Questions and answers on a minibinder for dynein light chain

Target, dynein light chain from Ixodidae (possibly one domain of it): MEDNTFEEGTFVVDEVSAIIKEAMETIIGGNIYQHSKVPQWTNTTVEHILGQLTKMNKPFKYIVTCVIMEKNGAGLHTATSCYWDNTTDGSCTVRWENKTMYCIVSVFGLAI
Starting binder, a 74-residue minibinder: DDDELIERAIRAAMEVIEAIAEEEGEDVDSMTMRVIAMEDNDDDDDDDDDDTLTVTLEVEINGFLYIILVAFKR

In silico complex, binder last:
Amino acid sequence: MEDNTFEEGTFVVDEVSAIIKEAMETIIGGNIYQHSKVPQWTNTTVEHILGQLTKMNKPFKYIVTCVIMEKNGAGLHTATSCYWDNTTDGSCTVRWENKTMYCIVSVFGLAI
Amino acid sequence: DDDELIERAIRAAMEVIEAIAEEEGEDVDSMTMRVIAMEDNDDDDDDDDDDTLTVTLEVEINGFLYIILVAFKR
């Protein structure tokens, strides 16, 4: 059992996933895939997430990746799923989708 | 030091993309990656230490192009 010394010294997946989900809904939620918008959406999503992660004031360097992909024409409801790995370096991946596209964001926390 | 962070970010992005490709039912036969942009978001010369490096990668998987943005604070 390892309850590390501070919450500020640990990668808290629930907080990170909440930041990711909020960014996805705010920036790309409700949109239809537009290839010309992908660079803007990707950049804005990453900047938002990194800004929010920095405000947590944890001793981590964060790496944020964002990929937006057009769907192959199958219409699905909007869904979100999370995958994470709770090792010494934390990671959290959130997959978001709507009828026209996927958005996948991963955050990696590297202890410093 | 930045090289290690970039390598980890690229590997993580590749794992995510491979997982999505497999979910779509595609075998990954080929994957190429190149850096197409690199931006240092140090927007002035004051003592602000918000030094964010943003790397834009173009990844081609089985003929499909994806844009991956990797950002981290140096």
């Amino acid at each position: 059992m390892e309850d590390n010394t501070f919450e500020e010294g640990t990668f808290v997946v629930d907080e990170v996933s909440a930041i990711i989900k909020e960014a996805m809904e705010t920036i790309i939620g409700g949109n239809i895939y537009q290839h010309s918008k992908v660079p803007q959406w990707t950049n804005t999503t990453v900047e938002h997430i990194l800004g929010q992660l920095t405000k947590m004031n944890k001793p981590f360097k964060y790496i944020v990746t964002c990929v937006i992909m057009e769907k192959n024409g199958a219409g699905l409801h909007t869904a979100t799923s999370c995958y994470w790995d709770n090792t010494t370096d934390g990671s959290c991946t959130v997959r978001w989708e709507n009828k026209t596209m996927y958005c996948i964001v991963s955050v990696f926390g590297l202890a410093i | 030091d930045d090289d290690e962070l970039i390598e980890r970010a690229i590997r993580a992005a590749m794992e995510v993309i491979e997982a999505i490709a497999e979910e779509e039912g595609e075998d990954v036969d080929s994957m190429t990656m190149r850096v197409i942009a690199m931006e240092d978001n140090d927007d002035d010369d004051d003592d602000d230490d918000d030094d964010t490096l943003t790397v834009t990668l173009e990844v081609e998987i089985n003929g499909f192009l994806y844009i991956i943005l990797v950002a981290f604070k140096r």

Dynein light chains are small subunits of the dynein motor complex. The binder's site on this one combines a helix, with T42, N43, V46, E47, L50, G51 and T54, and a strand running from F60 to M69. Around them lie R95, Y102, I104, F108 and L110. Much of this surface is greasy, with a few charged and polar residues at its edges.

The starting binder meets it with two elements. Its first helix lays L5, A12, V16, I17 and I20 against the target's hydrophobic residues, while R8 pairs with the target's D89, E23 with R95, and E24 hydrogen-bonds to Y102. Its last strand, residues 66 to 73, runs beside the target's strand, joined to it by backbone hydrogen bonds from L69 to C66 and from A71 to V64.

Both the structures and the outcomes below are computed by a model that scores predicted interfaces; nothing here has been measured. Each round changes the baseline, the best design so far, and a change is kept only if the result scores better.

Q: What happens with Y66F/R74Y? On the binder's last strand, Y66 rests against the target's M69. R74, at the chain's end, only grazes the target's K61.

A: The pair is predicted to bind more weakly, so the baseline stays. The model gives no reliable placement for the new complex, so the new contacts can't be read. Y66F removes only a hydroxyl, which may matter here, but R74Y changes too and the two can't be separated.

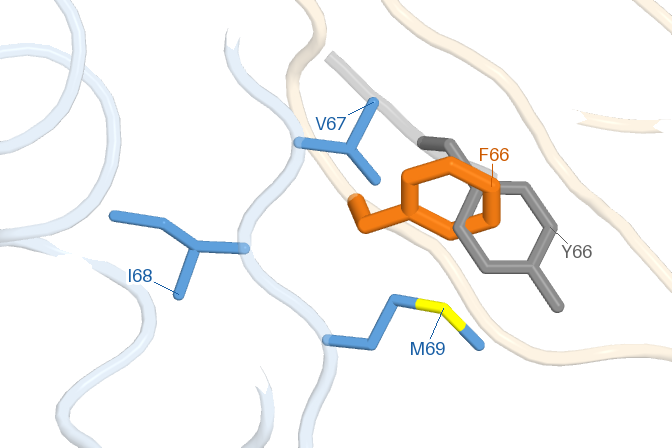
Y66F in close-up, with the old side chain gray, the new one orange, and the target's V67, I68 and M69 blue. These views use one predicted model apiece and draw its polar contacts as dashes; the text goes by what most predictions agree on, which may be fewer bonds.

Q: What does E24T/L69I/A71W do? The binder's E24 hydrogen-bonds to the target's Y102. L69 sits against T42, N43 and V46 of the target's helix, and A71 is a small residue whose backbone bonds to V64.

A: A large predicted loss, and the baseline is unchanged. Again the complex has no trustworthy pose. One plausible reason is size: tryptophan is far bulkier than alanine, in a strand that lies close to the target. The other two substitutions could share the blame.

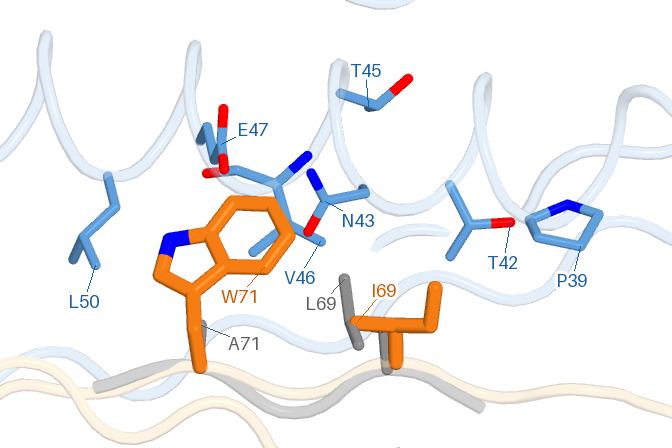
L69I and A71W, laid onto the earlier design's pose, with the target's P39, T42, N43, T45, V46, E47 and L50.

Q: And R8H/V16Y, both on the binder's helix? R8 forms a salt bridge with the target's D89 and lies along L110, while V16 touches I104.

A: This scores level with the baseline, which is kept. H8 gives up the salt bridge and rests on the target's F108 instead. Y16 keeps I104 and adds T93. Elsewhere, A9 now meets F108, and the backbone of K73 bonds to Y62. Perhaps the new contacts simply offset the lost charge pair.

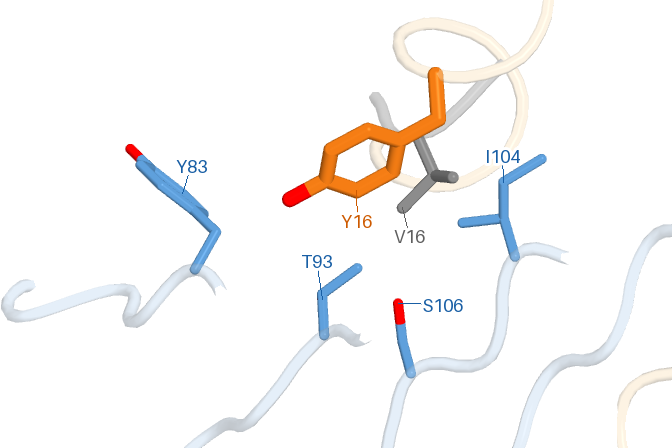
V16Y, with the target's Y83, T93, I104 and S106.

Q: How does A13Q/I20V fare? The binder's A13 hardly reaches the target's T65, and I20 sits against M69 and I104.

A: It is superior by the score and becomes the new baseline. Q13 now lies against the target's T65 and V67, and its side chain hydrogen-bonds to the backbone of I104. V20, though smaller, still touches M69 and I104 and also meets R95 and Y102. A likely reason is that glutamine is long enough to reach, and polar enough to bond, where alanine could do neither. The share due to V20 is unknown.

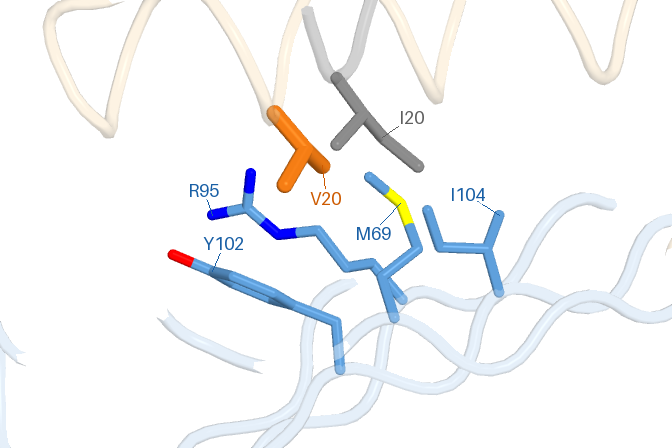
I20V, with the target's M69, R95, Y102 and I104.

Q: What if two greasy strand residues turn polar, as in I68E/F72H? The binder's I68 covers the target's V67, and F72 covers I63.

A: The double change is predicted to bind more weakly and is dropped. E68 makes only light contact with the target's T42, N43 and C66, and H72 does little more with L50, Y62 and I63. V20 loses M69, L69 loses T42, and the binder's E24 ends up near the target's E97, a like charge. The probable cause is that polar side chains replace hydrophobic ones against a hydrophobic surface.

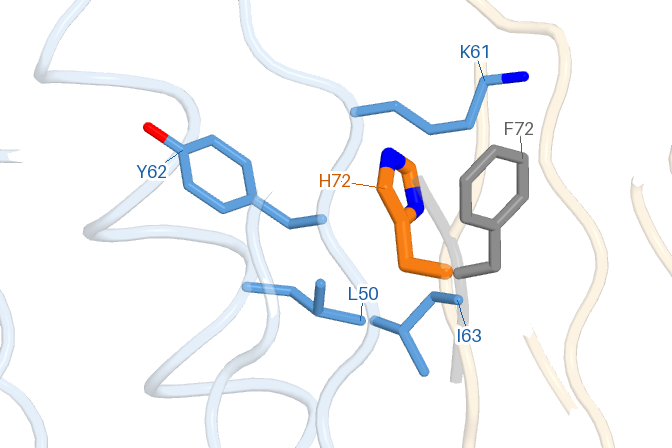
F72H, with the target's L50, K61, Y62 and I63.

Q: Do I6N/I17L, two changes on the helix, alter the picture? The binder's I6 brushes the target's I63, and I17 is set against V67 and M69.

A: Yes, by a large predicted loss, so the baseline holds. The model can't place this complex with confidence. Asparagine is a poor stand-in for a greasy isoleucine, which may be part of the story, but I17L arrives with it and neither is tested alone.

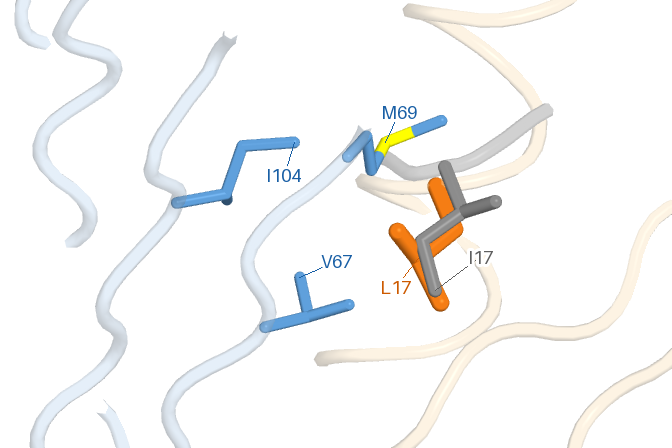
I17L, with the target's V67, M69 and I104.

Q: What does D46E do by itself? D46 lies in the binder's acidic loop and has no lasting contact with the target.

A: Nothing noticeable: the score is about the same, and the baseline remains. E46 has no lasting contact either. That fits a substitution that keeps the charge at a position away from the interface.

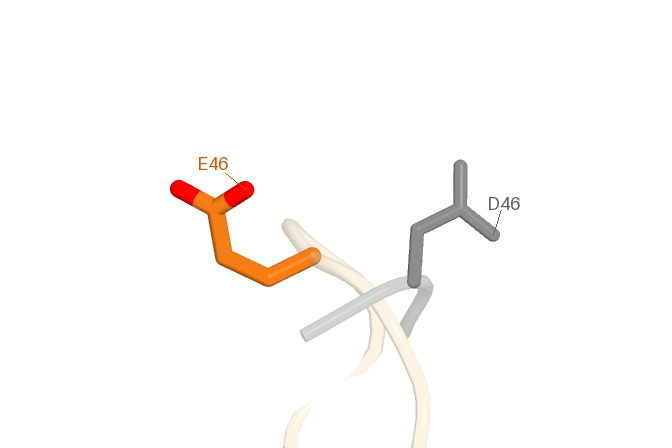
D46E, with no target residue close enough to be drawn.

Q: What about A71E/R74F? The binder's A71 offers its backbone to the target's V64, and R74 has no steady contact in this baseline.

A: It is far inferior by the score and isn't kept. No dependable pose comes out. Glutamate puts both bulk and charge where a small, neutral residue stood, a reasonable suspect, though R74F can't be cleared.

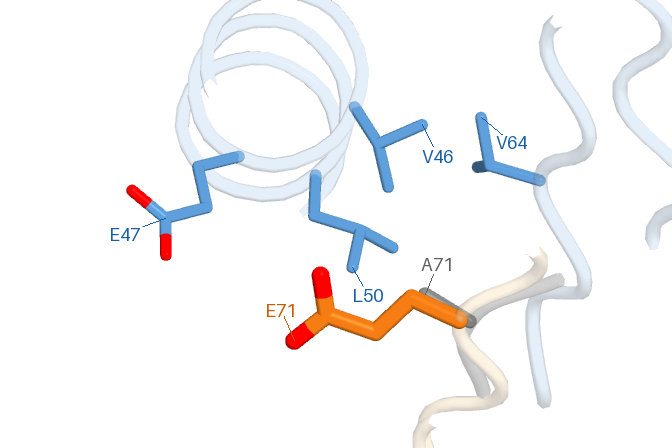
A71E, with the target's V46, E47, L50 and V64.

Q: What follows from D2N/E26Q? Near the start of the binder's helix, D2 pairs with the target's K61. E26, in the loop after the helix, just grazes N72.

A: No real change in the predicted binding, so the baseline stands. N2 has no charge to pair with K61 and only skims it, and Q26 still just skims N72. Meanwhile the side chain of E24 picks up a hydrogen bond to the backbone of N72. That gain may make up for the lost salt bridge.

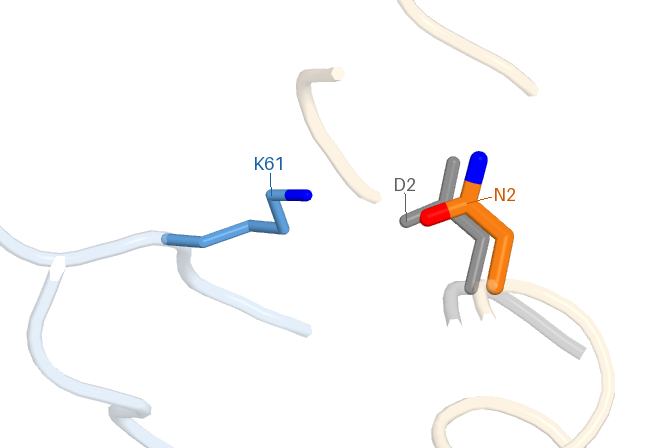
D2N, with the target's K61.

Q: How does I17V/V20Y/R74Y do? The binder's I17 lies on the target's V67 and M69. V20 meets M69, R95, Y102 and I104, and R74 has no steady partner.

A: It is predicted to bind more weakly, and the baseline is retained. V17 keeps both its contacts, Y20 keeps all but R95, and Y74 gains K61. The list of contacts hardly accounts for the loss. Tyrosine may simply be too large at position 20, but three substitutions moved together.

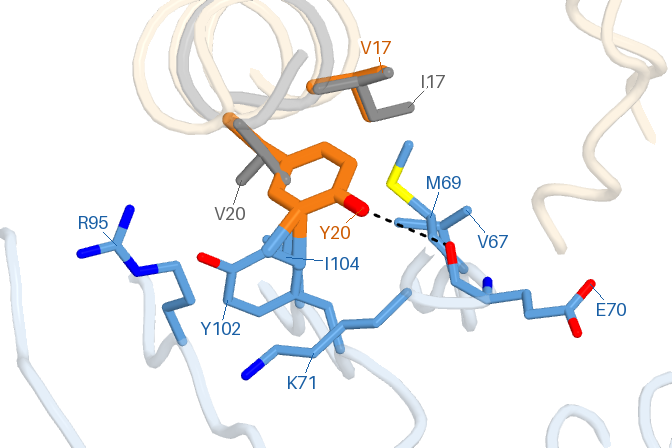
V20Y and I17V, with the target's V67, M69, E70, K71, R95, Y102 and I104.

Q: And L5E/K73L, one change on each element? The binder's L5 rests on the target's I63 and L110. K73, on the last strand, lightly touches L50, T54, K61 and Y62.

A: A predicted gain, and this design is the new baseline. L73 settles against the target's L50 and Y62, and its backbone bonds to Y62. E5 keeps L110 but loses I63, F72 gains L110, and V20 loses I104. The likelier source of the gain is leucine, a hydrophobic side chain facing hydrophobic neighbors, though L5E isn't tested apart from it.

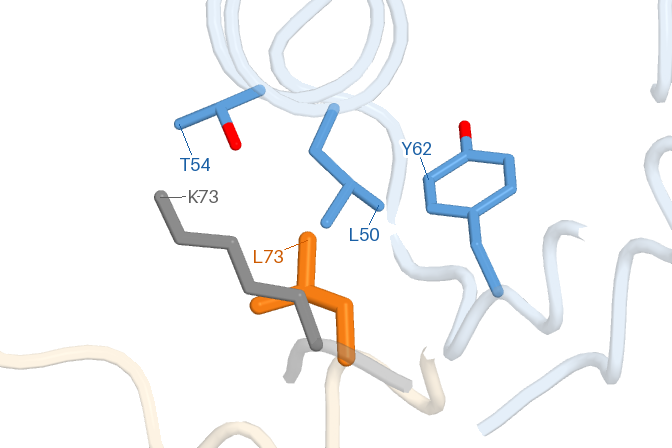
K73L, with the target's L50, T54 and Y62.

Q: Can I17L/A71N/F72L be tolerated? The binder's I17 covers the target's V67 and M69, A71 has its backbone bond to V64, and F72 now spans K61, Y62, I63 and L110.

A: Not according to the model, which predicts a much weaker complex, and the baseline stays. L17 keeps its contacts, and N71 keeps the backbone bond while touching V46. L72 holds only K61 and I63. The smaller, non-aromatic leucine covers less than phenylalanine did, which may explain part of the loss, but not certainly all of it.

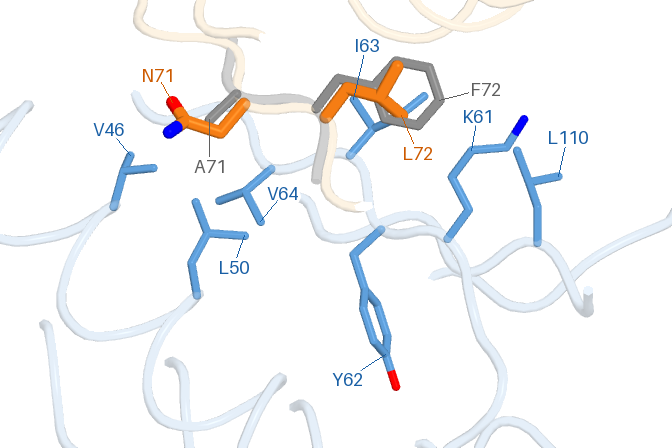
A71N and F72L, with the target's V46, L50, K61, Y62, I63, V64 and L110.

Q: Does D47Y, a lone change in the binder's loop, matter? D47 has no steady contact with the target.

A: The score barely moves, and the baseline is kept. Y47 finds no steady contact either, so its aromatic ring has nothing to act on here.

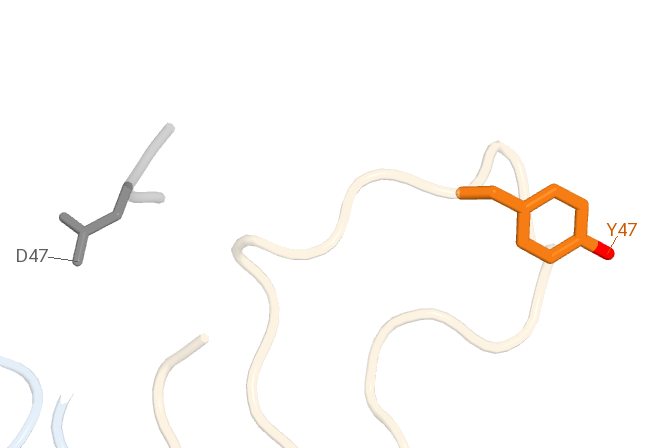
D47Y, with the old binder laid onto the new pose and no target residue close enough to be drawn.

Q: What does A21L do alone? A21 is on the binder's helix, with no steady target contact.

A: It is predicted to bind more tightly and becomes the new baseline. L21 now rests on the target's M69. Since nothing else changes, the gain belongs to this substitution, probably because the larger hydrophobic side chain reaches a hydrophobic residue that alanine missed.

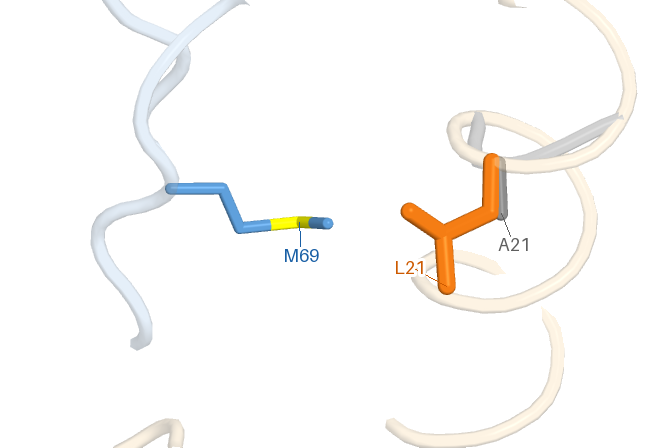
A21L, with the target's M69.

Q: Is D48G, another single loop change, any different? D48 has no steady contact with the target.

A: It scores much as before, and the baseline remains. G48 makes no steady contact either, in keeping with a position that isn't engaged in this design.

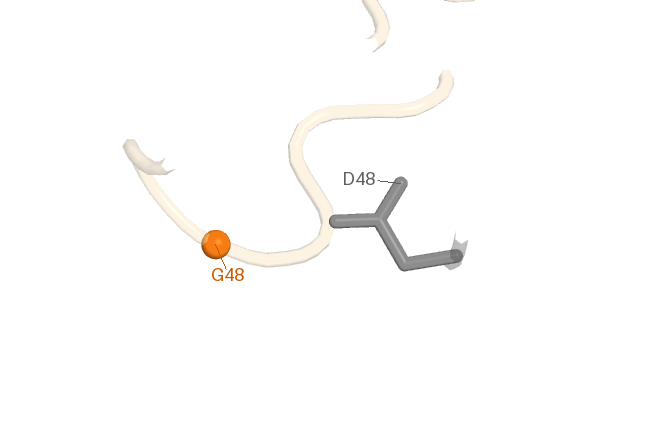
D48G, with the old binder laid onto the new pose and no target residue close enough to be drawn.

Q: What becomes of E5R/L69F? The binder's E5 sits by the target's L110. L69 touches T42, N43 and V46, with its backbone bonded to C66.

A: The result is inferior by the score and is set aside. R5 gains a salt bridge with the target's D89 and keeps L110, while F69 keeps every contact of L69. The only listed loss is a hydrogen bond from E26 to N72. The contacts don't really explain the outcome; the extra bulk of phenylalanine is one possibility.

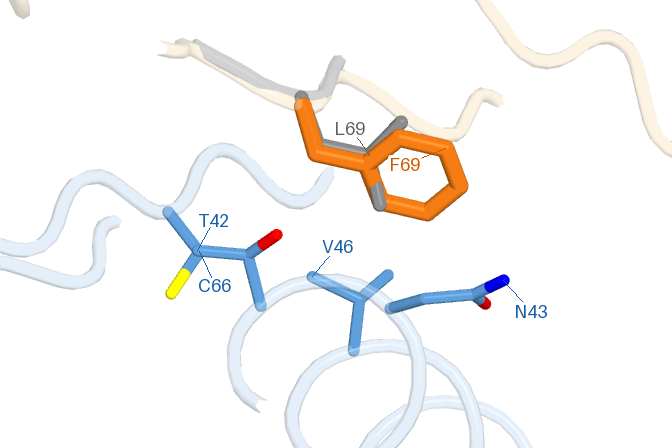
L69F, with the target's T42, N43, V46 and C66.

Q: And D47Y/D50R/T52V, which returns to the binder's loop and the strand after it? D47 and D50 have no steady target contact, and T52 just brushes L50.

A: The trio is predicted to bind more tightly and is carried forward. Y47 now lies on the target's L50 and G51, the side chain of R50 hydrogen-bonds to the backbone of F60, V52 rests on L50, and D48 reaches T54. D47Y alone changed nothing, so the gain needs at least one of the other two. Perhaps swapping acidic and polar residues for ones that suit a greasy patch is what helps, but the shares stay unresolved.

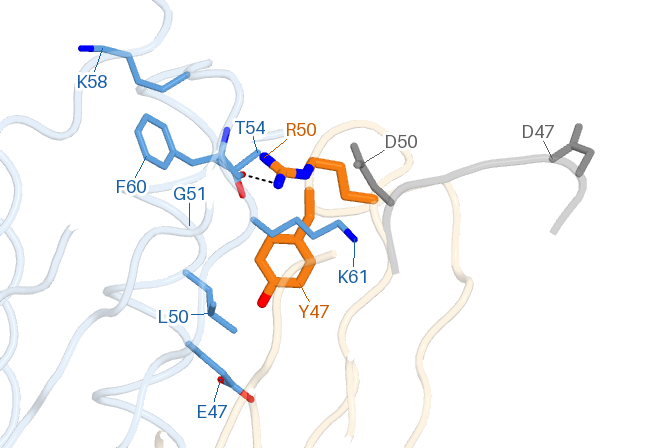
D50R and D47Y, with the target's E47, L50, G51, T54, K58, F60 and K61.

This last baseline is the best design overall, with a large predicted gain over the start. It carries L5E, A13Q, I20V, A21L, D47Y, D50R, T52V and K73L.

Best binder: DDDEEIERAIRAQMEVIEAVLEEEGEDVDSMTMRVIAMEDNDDDDDYDDRDVLTVTLEVEINGFLYIILVAFLR

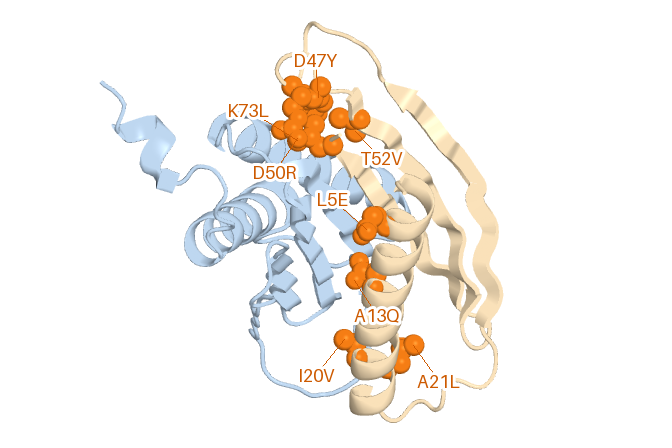
The whole complex, target pale blue and binder pale orange, with the side chains that differ from the start as orange spheres.

What does this target want from a binder, as far as the predictions go? Along the helix, they favor hydrophobic side chains at I17, V20 and L21, facing the target's V67, M69 and neighbors. L21 has the clearest support, having been tested alone. Q13 suits a spot that offers both greasy contact and a backbone to bond. E23 and E24 serve the polar edge, at R95 and Y102; E23 was never varied, and E24 only in company.

Along the last strand, they favor keeping I68, L69 and F72 hydrophobic, A71 small, and L73 greasy against L50 and Y62. Every tested change at 71 (W, E, N) came with a large loss, though always alongside others. In the loop and the strand after it, Y47, R50 and V52 work as a set around L50 and F60.

What should be avoided? Chiefly, polar residues at 68 and 72, and bulk or charge at 71. Leucine or valine at 17, isoleucine or phenylalanine at 69, and aromatics at 74 appear only in losing combinations, so caution is fair but blame is unproven. An added salt bridge is no guarantee: R5 gained one in a round that lost, while losing those of R8 and D2 cost nothing overall in theirs. Changes at loop positions without contact, such as D46E and D48G, made no difference.